Designing a nanobody against a putative bacterial pterin-4-alpha-carbinolamine dehydratase

How does a binder grip helices whose surface mixes small alanines with charged carboxylates? Nonpolar patches reward close cover, while acidic groups are costly to bury without a partner. This site on the dehydratase poses that problem to a nanobody. All structures and outcomes here come from comparing computed models of the complex, and none is measured.

Target sequence: MAATKLSDDEVQQHMTHLPGWSRQGDSITRQYQFADFDHALEFVIAVGRAAEDVKHHPDMDIRYNKVTLTLTTHDAGGLTEADMEMAASADGAADALGAS

Starting nanobody: EVQLVESGGGLVQPGGSLRLSCAASGRSFSSYILAWYRQAPGKGRELVAGIATSGLTSYADSVKGRFTISRDNAKNTLYLQMNSLRPEDTAVYYCVAVPFNRGGIPGSSSSGLQYWGQGTLVTVSS

Computed backbone of the complex, before any changes:
């Protein structure tokens, strides 16, 4: 099914439940910091597996113990429910691994 | 369909020990991060400990050195060994499999899914 682009109001509503994320035009981004590189790698693996399961993949930037995720839905030309769900899943994985 | 069931809670004196278990059914959790969260009366839920598929662990500062998280992938079971218990450890303890399903609520990753169950109550009191 084609993903439906969210309106600005819908994005704002989702973002109230994603306090660590910020919007950058047609994408959202968040940086996580972990205790060490091993925890950062486990986070990347967990998010990567979740992304593959739903066939929706964030951009990932890994700098030592810091990982930045960026989400958008290119086919929709903006943000969709899939971006918001992946953001929430990433927040959960980061929390379970002790991120800030 | 996946369900998580916590057990092992109870009443214990300060300084005592308890071991919590969480059994998962419906799907193997061998590829998931597993975690324990707790919620004390009148407070929000907080992470207690997490364990990655590799066995790498994370602990809240308040429980480091006293609690040990472990997993048995063959039995699809998560454990929390709690030693040197204190009154402030009193809470309902919930187990969680990551990635979370729907809306970021800790729980099952399966579609249509499981939220945290009722948890298991741990009361530390004289």
């Amino acid at each position: 099914m084609a993903a439906t682009k969210l309106s600005d109001d819908e994005v704002q509503q989702h973002m109230t439940h994603l306090p660590g994320w910020s919007r950058q035009g047609d994408s959202i981004t968040r940086q996580y910091q972990f205790a060490d590189f091993d925890h950062a790698l486990e986070f990347v693996i967990a998010v990567g597996r979740a992304a593959e399961d739903v066939k929706h993949h964030p951009d990932m930037d890994i700098r030592y113990n810091k990982v930045t995720l960026t989400l958008t839905t290119h086919d929709a030309g903006g943000l969709t429910e899939a971006d918001m769900e992946m953001a929430a899943s990433a927040d959960g994985a980061a929390d379970a691994l002790g991120a800030s | 369909e996946v369900q998580l069931v916590e057990s092992g809670g109870g009443l214990v004196q300060p300084g005592g020990s308890l071991r919590l278990s969480c059994a998962a059914s419906g799907r193997s959790f061998s590829s998931y991060i597993l975690a324990w969260y707790r919620q004390a009366p009148g407070k929000g839920r907080e992470l207690v400990a997490g364990i990655a598929t590799s066995g790498l662990t994370s602990y809240a500062d308040s429980v480091k050195g006293r609690f040990t998280i472990s997993r048995d992938n063959a039995k699809n079971t998560l454990y929390l060994q709690m030693n040197s218990l204190r009154p402030e450890d009193t809470a309902v303890y919930y187990c969680v499999a990551v990635p979370f399903n729907r809306g970021g609520i800790p729980g099952s990753s399966s579609s249509g899914l499981q939220y945290w169950g009722q948890g298991t109550l741990v009361t530390v009191s004289s």

Numbering runs sequentially along each chain, without an antibody scheme, and residues belong to the binder unless marked as the target's. Each mutant is built on and compared with the baseline, the best design so far.

1. Does S31Y+A35Y+S54K+F100Q strengthen or weaken the complex? Result: It greatly weakens it, by prediction. Initially S54 in CDR2 hydrogen-bonds to target E42, while S31 and A35 in CDR1 and F100 in CDR3 only graze the surface. The mutant cannot be placed reliably, so no single substitution takes the blame.

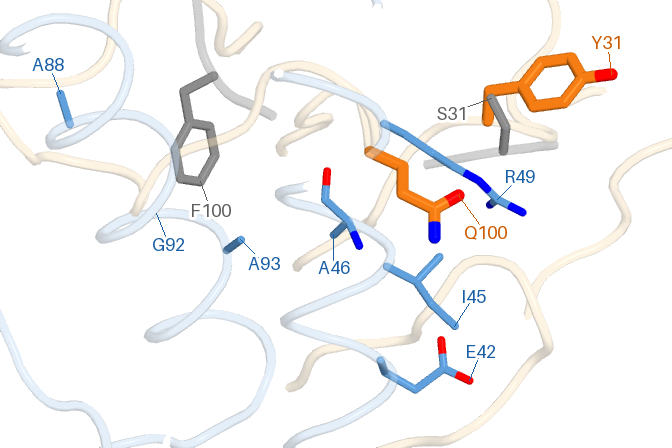
F100Q and S31Y are overlaid on the baseline pose near target R49 and A93, with old side chains gray, new ones orange and target residues blue. The close-ups each come from a single predicted structure, whose polar contacts are dashed; the description keeps to bonds found in a majority of the models.

2. Does S31G+S111P compromise binding? Result: No, predicted binding is about the same, and the baseline stays. Position 31 gives up its faint contact with target R49, position 111 in CDR3 has no lasting partner either way, and S109 gains contact with target H17. Neither replaced serine seems essential.

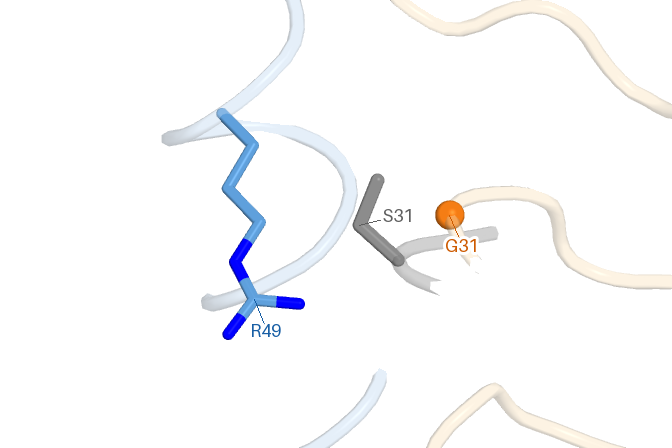
S31G is shown beside target R49.

3. Consider S58A+G103K. Does it raise, lower or preserve binding? Result: It raises predicted binding and becomes the baseline. In CDR2, A58 still rests against target L97 but lacks serine's hydrogen bond to that residue's backbone. Position 103 in CDR3 has no stable contact before or after, so the contacts leave the gain unexplained.

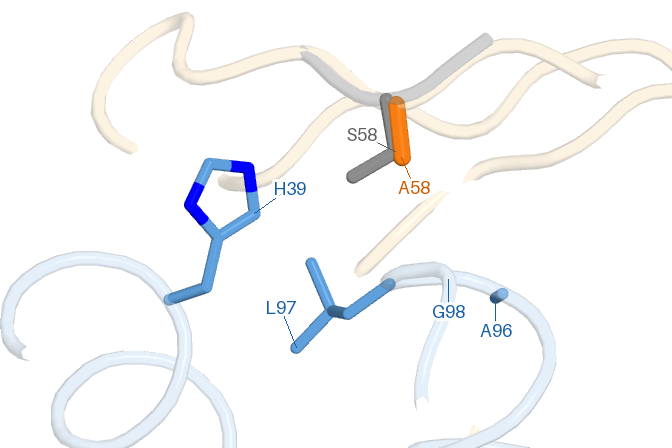
S58A is shown with target H39 and L97.

4. Does I33S+A52Y+T53Q+V98H outperform the baseline? Result: No, it is predicted to underperform badly. In the baseline, I33 in CDR1 and V98 in CDR3 together cover target A46, G92, A93 and L97, while A52 and T53 lie by target E42. No dependable pose remains. Polar replacements over a nonpolar patch, or added bulk in CDR2, could be responsible.

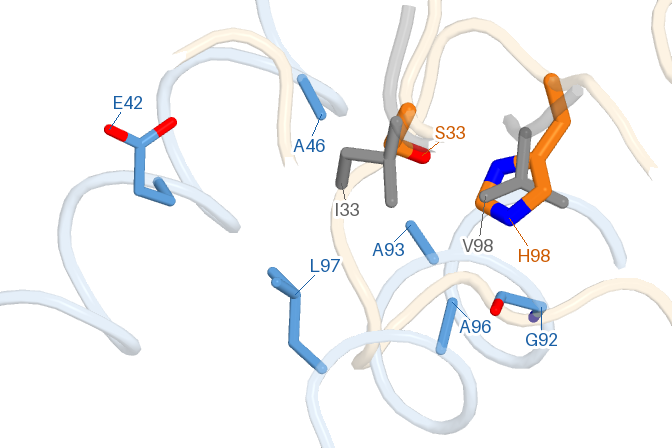
I33S and V98H are overlaid on the baseline pose near target A46, G92, A93 and L97.

5. Would ordering F100L+N101P+L113F give us a better binder? Result: Yes, a better one is predicted, and all three substitutions carry forward. L100 trades a backbone hydrogen bond to target S89 for packing against target A46, A50 and S89. Position 101 moves from target V54 to target A50 and M86, while 113 stays unengaged. The backbones of K103 and G107 now bond to target D53 and E85, respectively, suggesting that the substitutions jointly reseat CDR3.

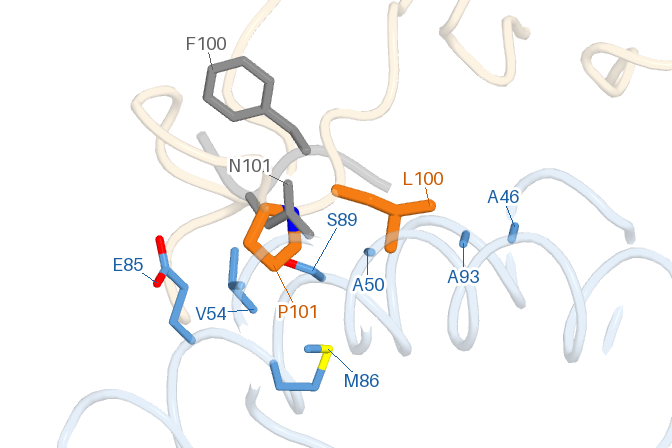
N101P and F100L are shown with target A46, A50, M86 and S89.

6. Does Y32F+P101N+K103G+S110G gain or lose affinity? Result: It loses predicted affinity. Position 101 leaves target A50 and M86 for target D53, position 103 loses its backbone bond to that aspartate, and position 110 releases target H17 and L18. Position 32 has no regular partner either way, so the CDR3 substitutions are the likelier cause.

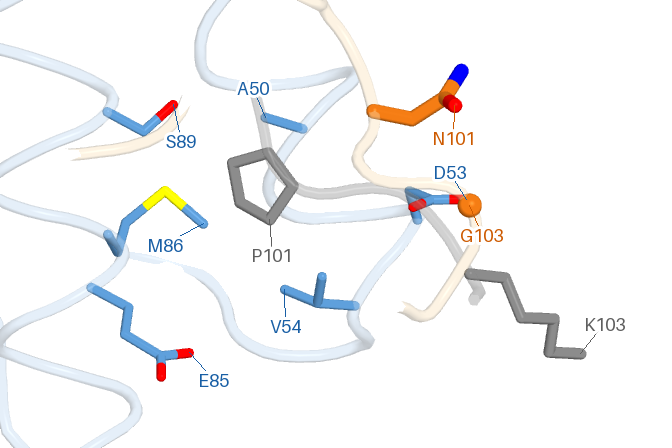
P101N and K103G are shown with target A50, D53 and M86.

7. Does A58S+P101N strengthen or weaken the complex? Result: It sharply weakens the modelled complex. S58 adds hydrogen bonds to target H39 and L97, and N101 bonds to target D53. However, proline's packing and the K103 backbone bond disappear. New hydrogen bonds need not pay, since polar groups must give up water to form them.

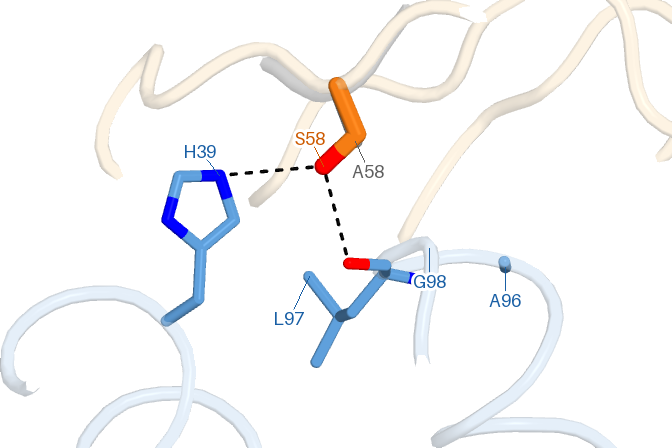
A58S is shown with target H39 and L97.

8. Does I33Y+S54Y+K103H compromise binding? Result: Yes, predicted binding suffers severely. The baseline has I33 against target A93 and L97, S54 bonded to target E42, and the K103 backbone bonded to target D53. The mutant finds no convincing placement, perhaps because the tyrosines crowd close contacts.

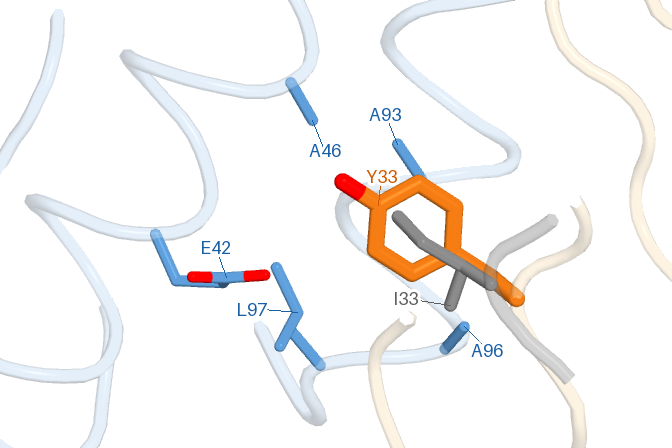
I33Y is shown with target A93 and L97.

9. Consider A58Y. Does it raise, lower or preserve binding? Result: It lowers predicted binding steeply. Tyrosine keeps contact with target L97 and also reaches target H39 and G98, but G107 and S108 lose their hold on target E85, A88 and S89. Bulk here plausibly shifts the binder at the expense of CDR3.

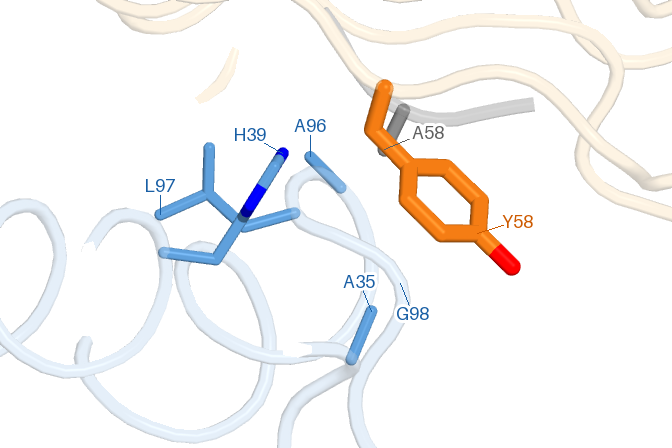
A58Y is shown with target H39, L97 and G98.

10. Does S54K+L56D outperform the baseline? Result: No, its computed binding is far poorer, with no trustworthy pose. The substitutions remove the hydroxyl bonded to target E42 and the leucine lying across target D38, H39 and E42. Aspartate may be repelled by those acids, although its effect cannot be separated from lysine's.

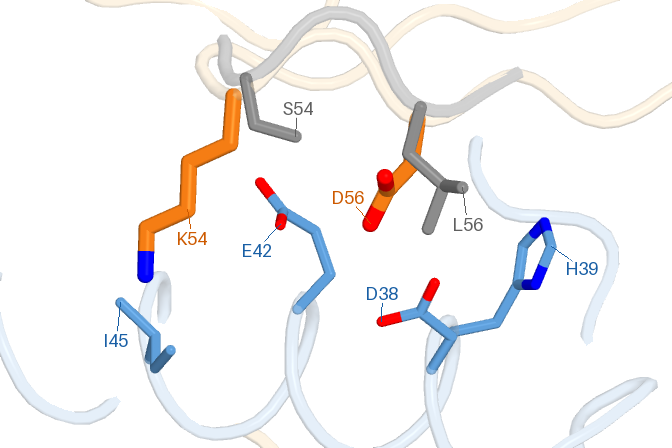
L56D and S54K are overlaid on the baseline pose near target D38, H39 and E42.

11. Would ordering P101N alone give us a better binder? Result: No, a worse one is expected. Asparagine loses proline's packing on target A50 and M86, and the K103 and G107 backbone bonds vanish too. Proline's ring may both cover nonpolar surface and brace the loop. The larger drop in mutant 7 also suggests that position 58 prefers alanine to serine.

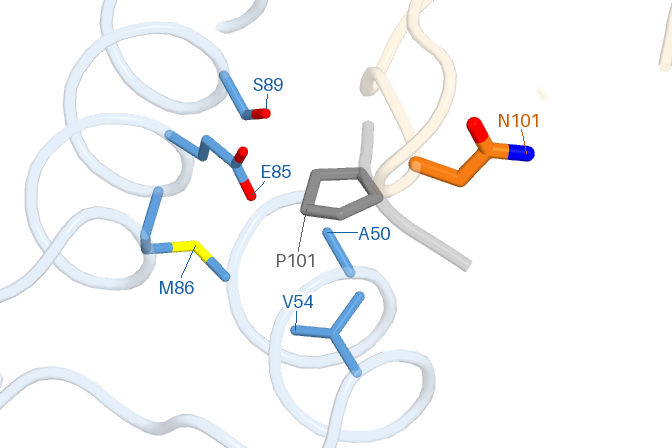
P101N is shown with target A50, V54 and M86.

12. Does P99Q gain or lose affinity? Result: It gains predicted affinity and becomes the baseline. Either residue at this CDR3 position merely brushes target S89. Elsewhere, K103 settles against target D53 and F113 against target S89, while G107 and S108 lose contacts. The benefit therefore seems indirect, perhaps through a freer backbone.

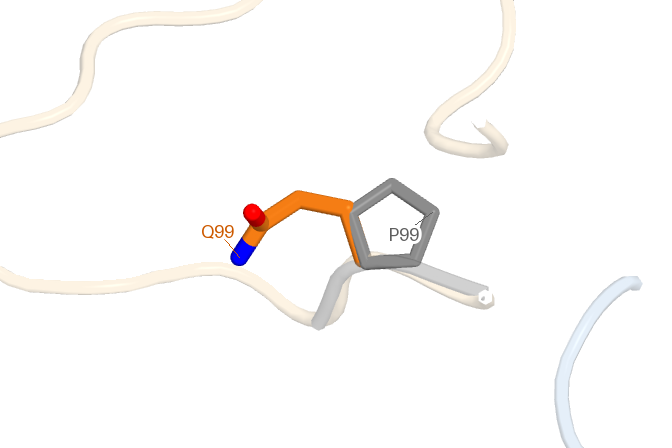
P99Q is shown with no target residue near enough to draw.

13. Does F29I+T57A+V98I+G107L strengthen or weaken the complex? Result: It strengthens the modelled complex, and all four substitutions are kept. I98 retains target G92 and A93 and extends to target A96, while L107 turns a glancing contact with target E85 into packing. Position 57 keeps its backbone bond to target H39, and 29 remains unengaged. Fuller packing may explain the gain, but no substitution is tested alone.

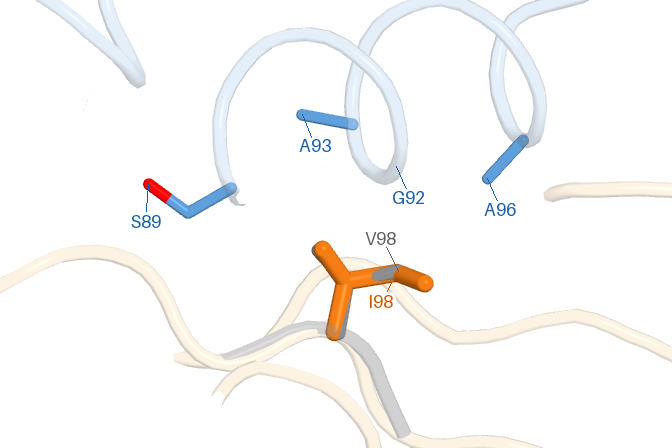
V98I is shown with target G92, A93 and A96.

14. Does Q99P+P101G+F113Y compromise binding? Result: Yes, heavily, according to the prediction. P101, which now lies against target V54 and M86, becomes a glycine that only skims target A50 and D53. Y113 keeps target S89 but loses target A88, and position 99 stays marginal. I98 and L100 also shed contacts, consistent with a loosened CDR3.

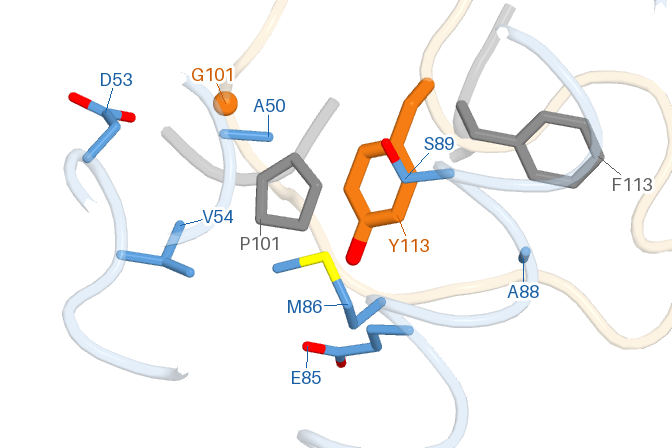
F113Y and P101G are shown with target V54, M86, A88 and S89.

15. Consider A35V. Does it raise, lower or preserve binding? Result: It greatly lowers computed binding. Valine presses on target A96, which alanine only grazes, but L47 and I98 lose that same residue and I33 loses target L97. The branched side chain seems to act as a wedge, holding its neighbours off the helix.

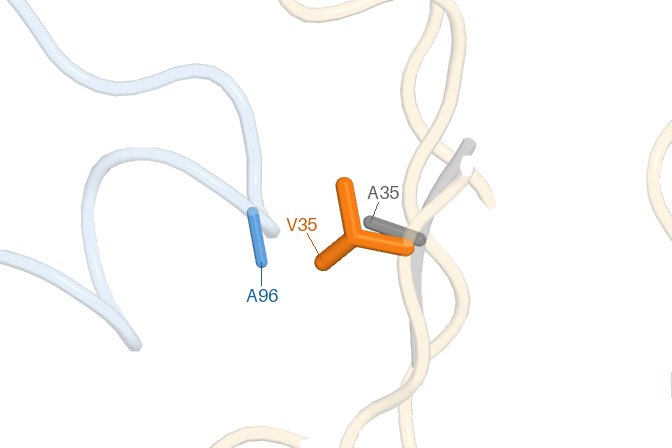
A35V is shown beside target A96.

16. Does A57T+P101N outperform the baseline? Result: No, it is predicted to fall far short. Position 57 keeps its backbone bond to target H39. N101 exchanges packing on target V54 and M86 for a hydrogen bond to target D53, while K103 loses its own bond there. This echoes mutant 7, although threonine may share the cost.

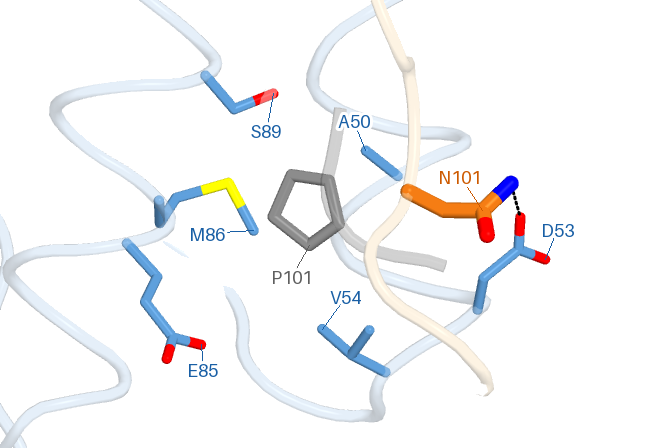
P101N is shown with target D53, V54 and M86.

17. Would ordering I33P+A52D+F113L give us a better binder? Result: No, a much worse one is expected. P33 loses isoleucine's packing on target A93 and L97, and L113 swaps target A88 for target E85. Where alanine rests on target E42, D52 brings a like charge, and the S54 hydrogen bond disappears. Repulsion and lost packing may both contribute.

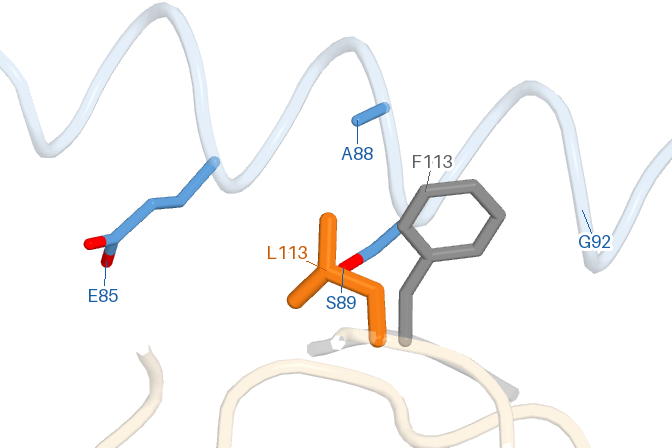
F113L is shown with target E85, A88 and S89.

18. Does A57N+P101L+F113L gain or lose affinity? Result: It loses a great deal of predicted affinity. Positions 57 and 113 keep their partners. L101 leaves target V54 and lies against target E85, M86 and S89, while I33 loses target L97 and I98 loses target G92 and A93. Nonpolar character alone may not replace proline's shape.

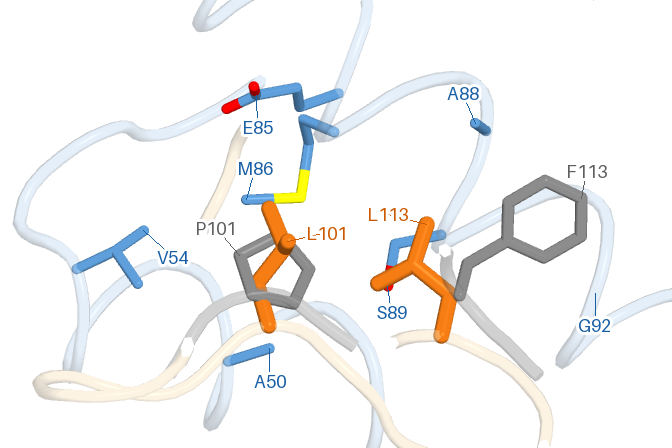
P101L and F113L are shown with target M86, A88 and S89.

19. Does L56H+A57L+F113N strengthen or weaken the complex? Result: It greatly weakens the predicted complex. H56 replaces packing on target D38 with a hydrogen bond, L57 keeps the backbone bond to target H39, and N113 loses target A88. I33, A52 and I98 also lose packing, which the new polar contacts apparently cannot offset.

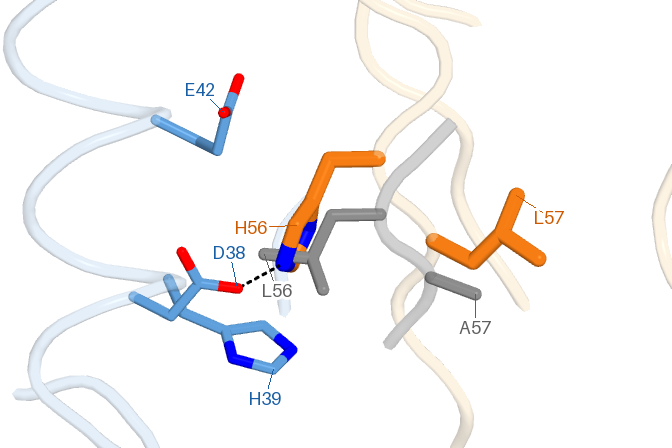
L56H and A57L are shown with target D38, H39 and E42.

The best design overall is mutant 13, which carries F29I+T57A+S58A+V98I+P99Q+F100L+N101P+G103K+G107L+L113F relative to the start. Its interface is modelled with confidence, and its predicted binding is far better than the starting nanobody's.

Final sequence: EVQLVESGGGLVQPGGSLRLSCAASGRSISSYILAWYRQAPGKGRELVAGIATSGLAAYADSVKGRFTISRDNAKNTLYLQMNSLRPEDTAVYYCVAIQLPRKGIPLSSSSGFQYWGQGTLVTVSS

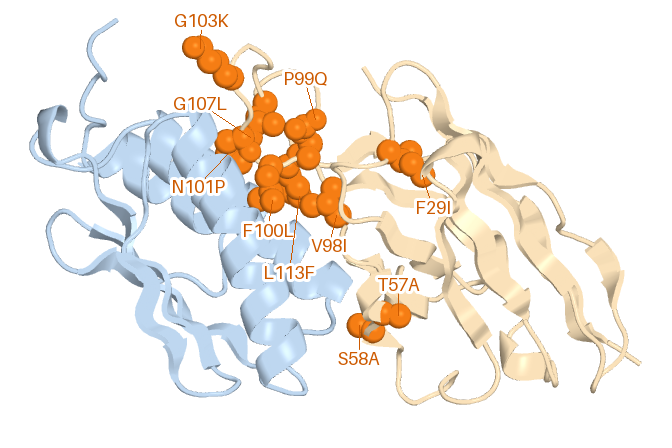
The whole final complex shows the target in pale blue and the binder in pale orange, with side chains that differ from the start as orange spheres.

What, then, does this target want? The predictions favor fitted nonpolar cover for its helices: I33, framework L47 and I98 over target G92, A93, A96 and L97, and L100 over target A46, A50, S89 and A93. They favor proline at 101, against target V54 and M86, and glutamine over proline at 99. L107 and F113 extend the cover to target E85, A88 and S89, though neither is tested alone.

Around that core, the favored design lays L56 across target D38, H39 and E42. It keeps hydrogen bonds from framework Y37 to target D95, from S54 to target E42, and from the backbones of 57 and 103 to target H39 and D53.

The predictions also favor keeping alanine at 35 and 58. Less certainly, because these substitutions come in groups, they argue against acids at 52 and 56 and against replacing I33 or S54. Above all, they discourage buying one new contact at the price of the packing around it.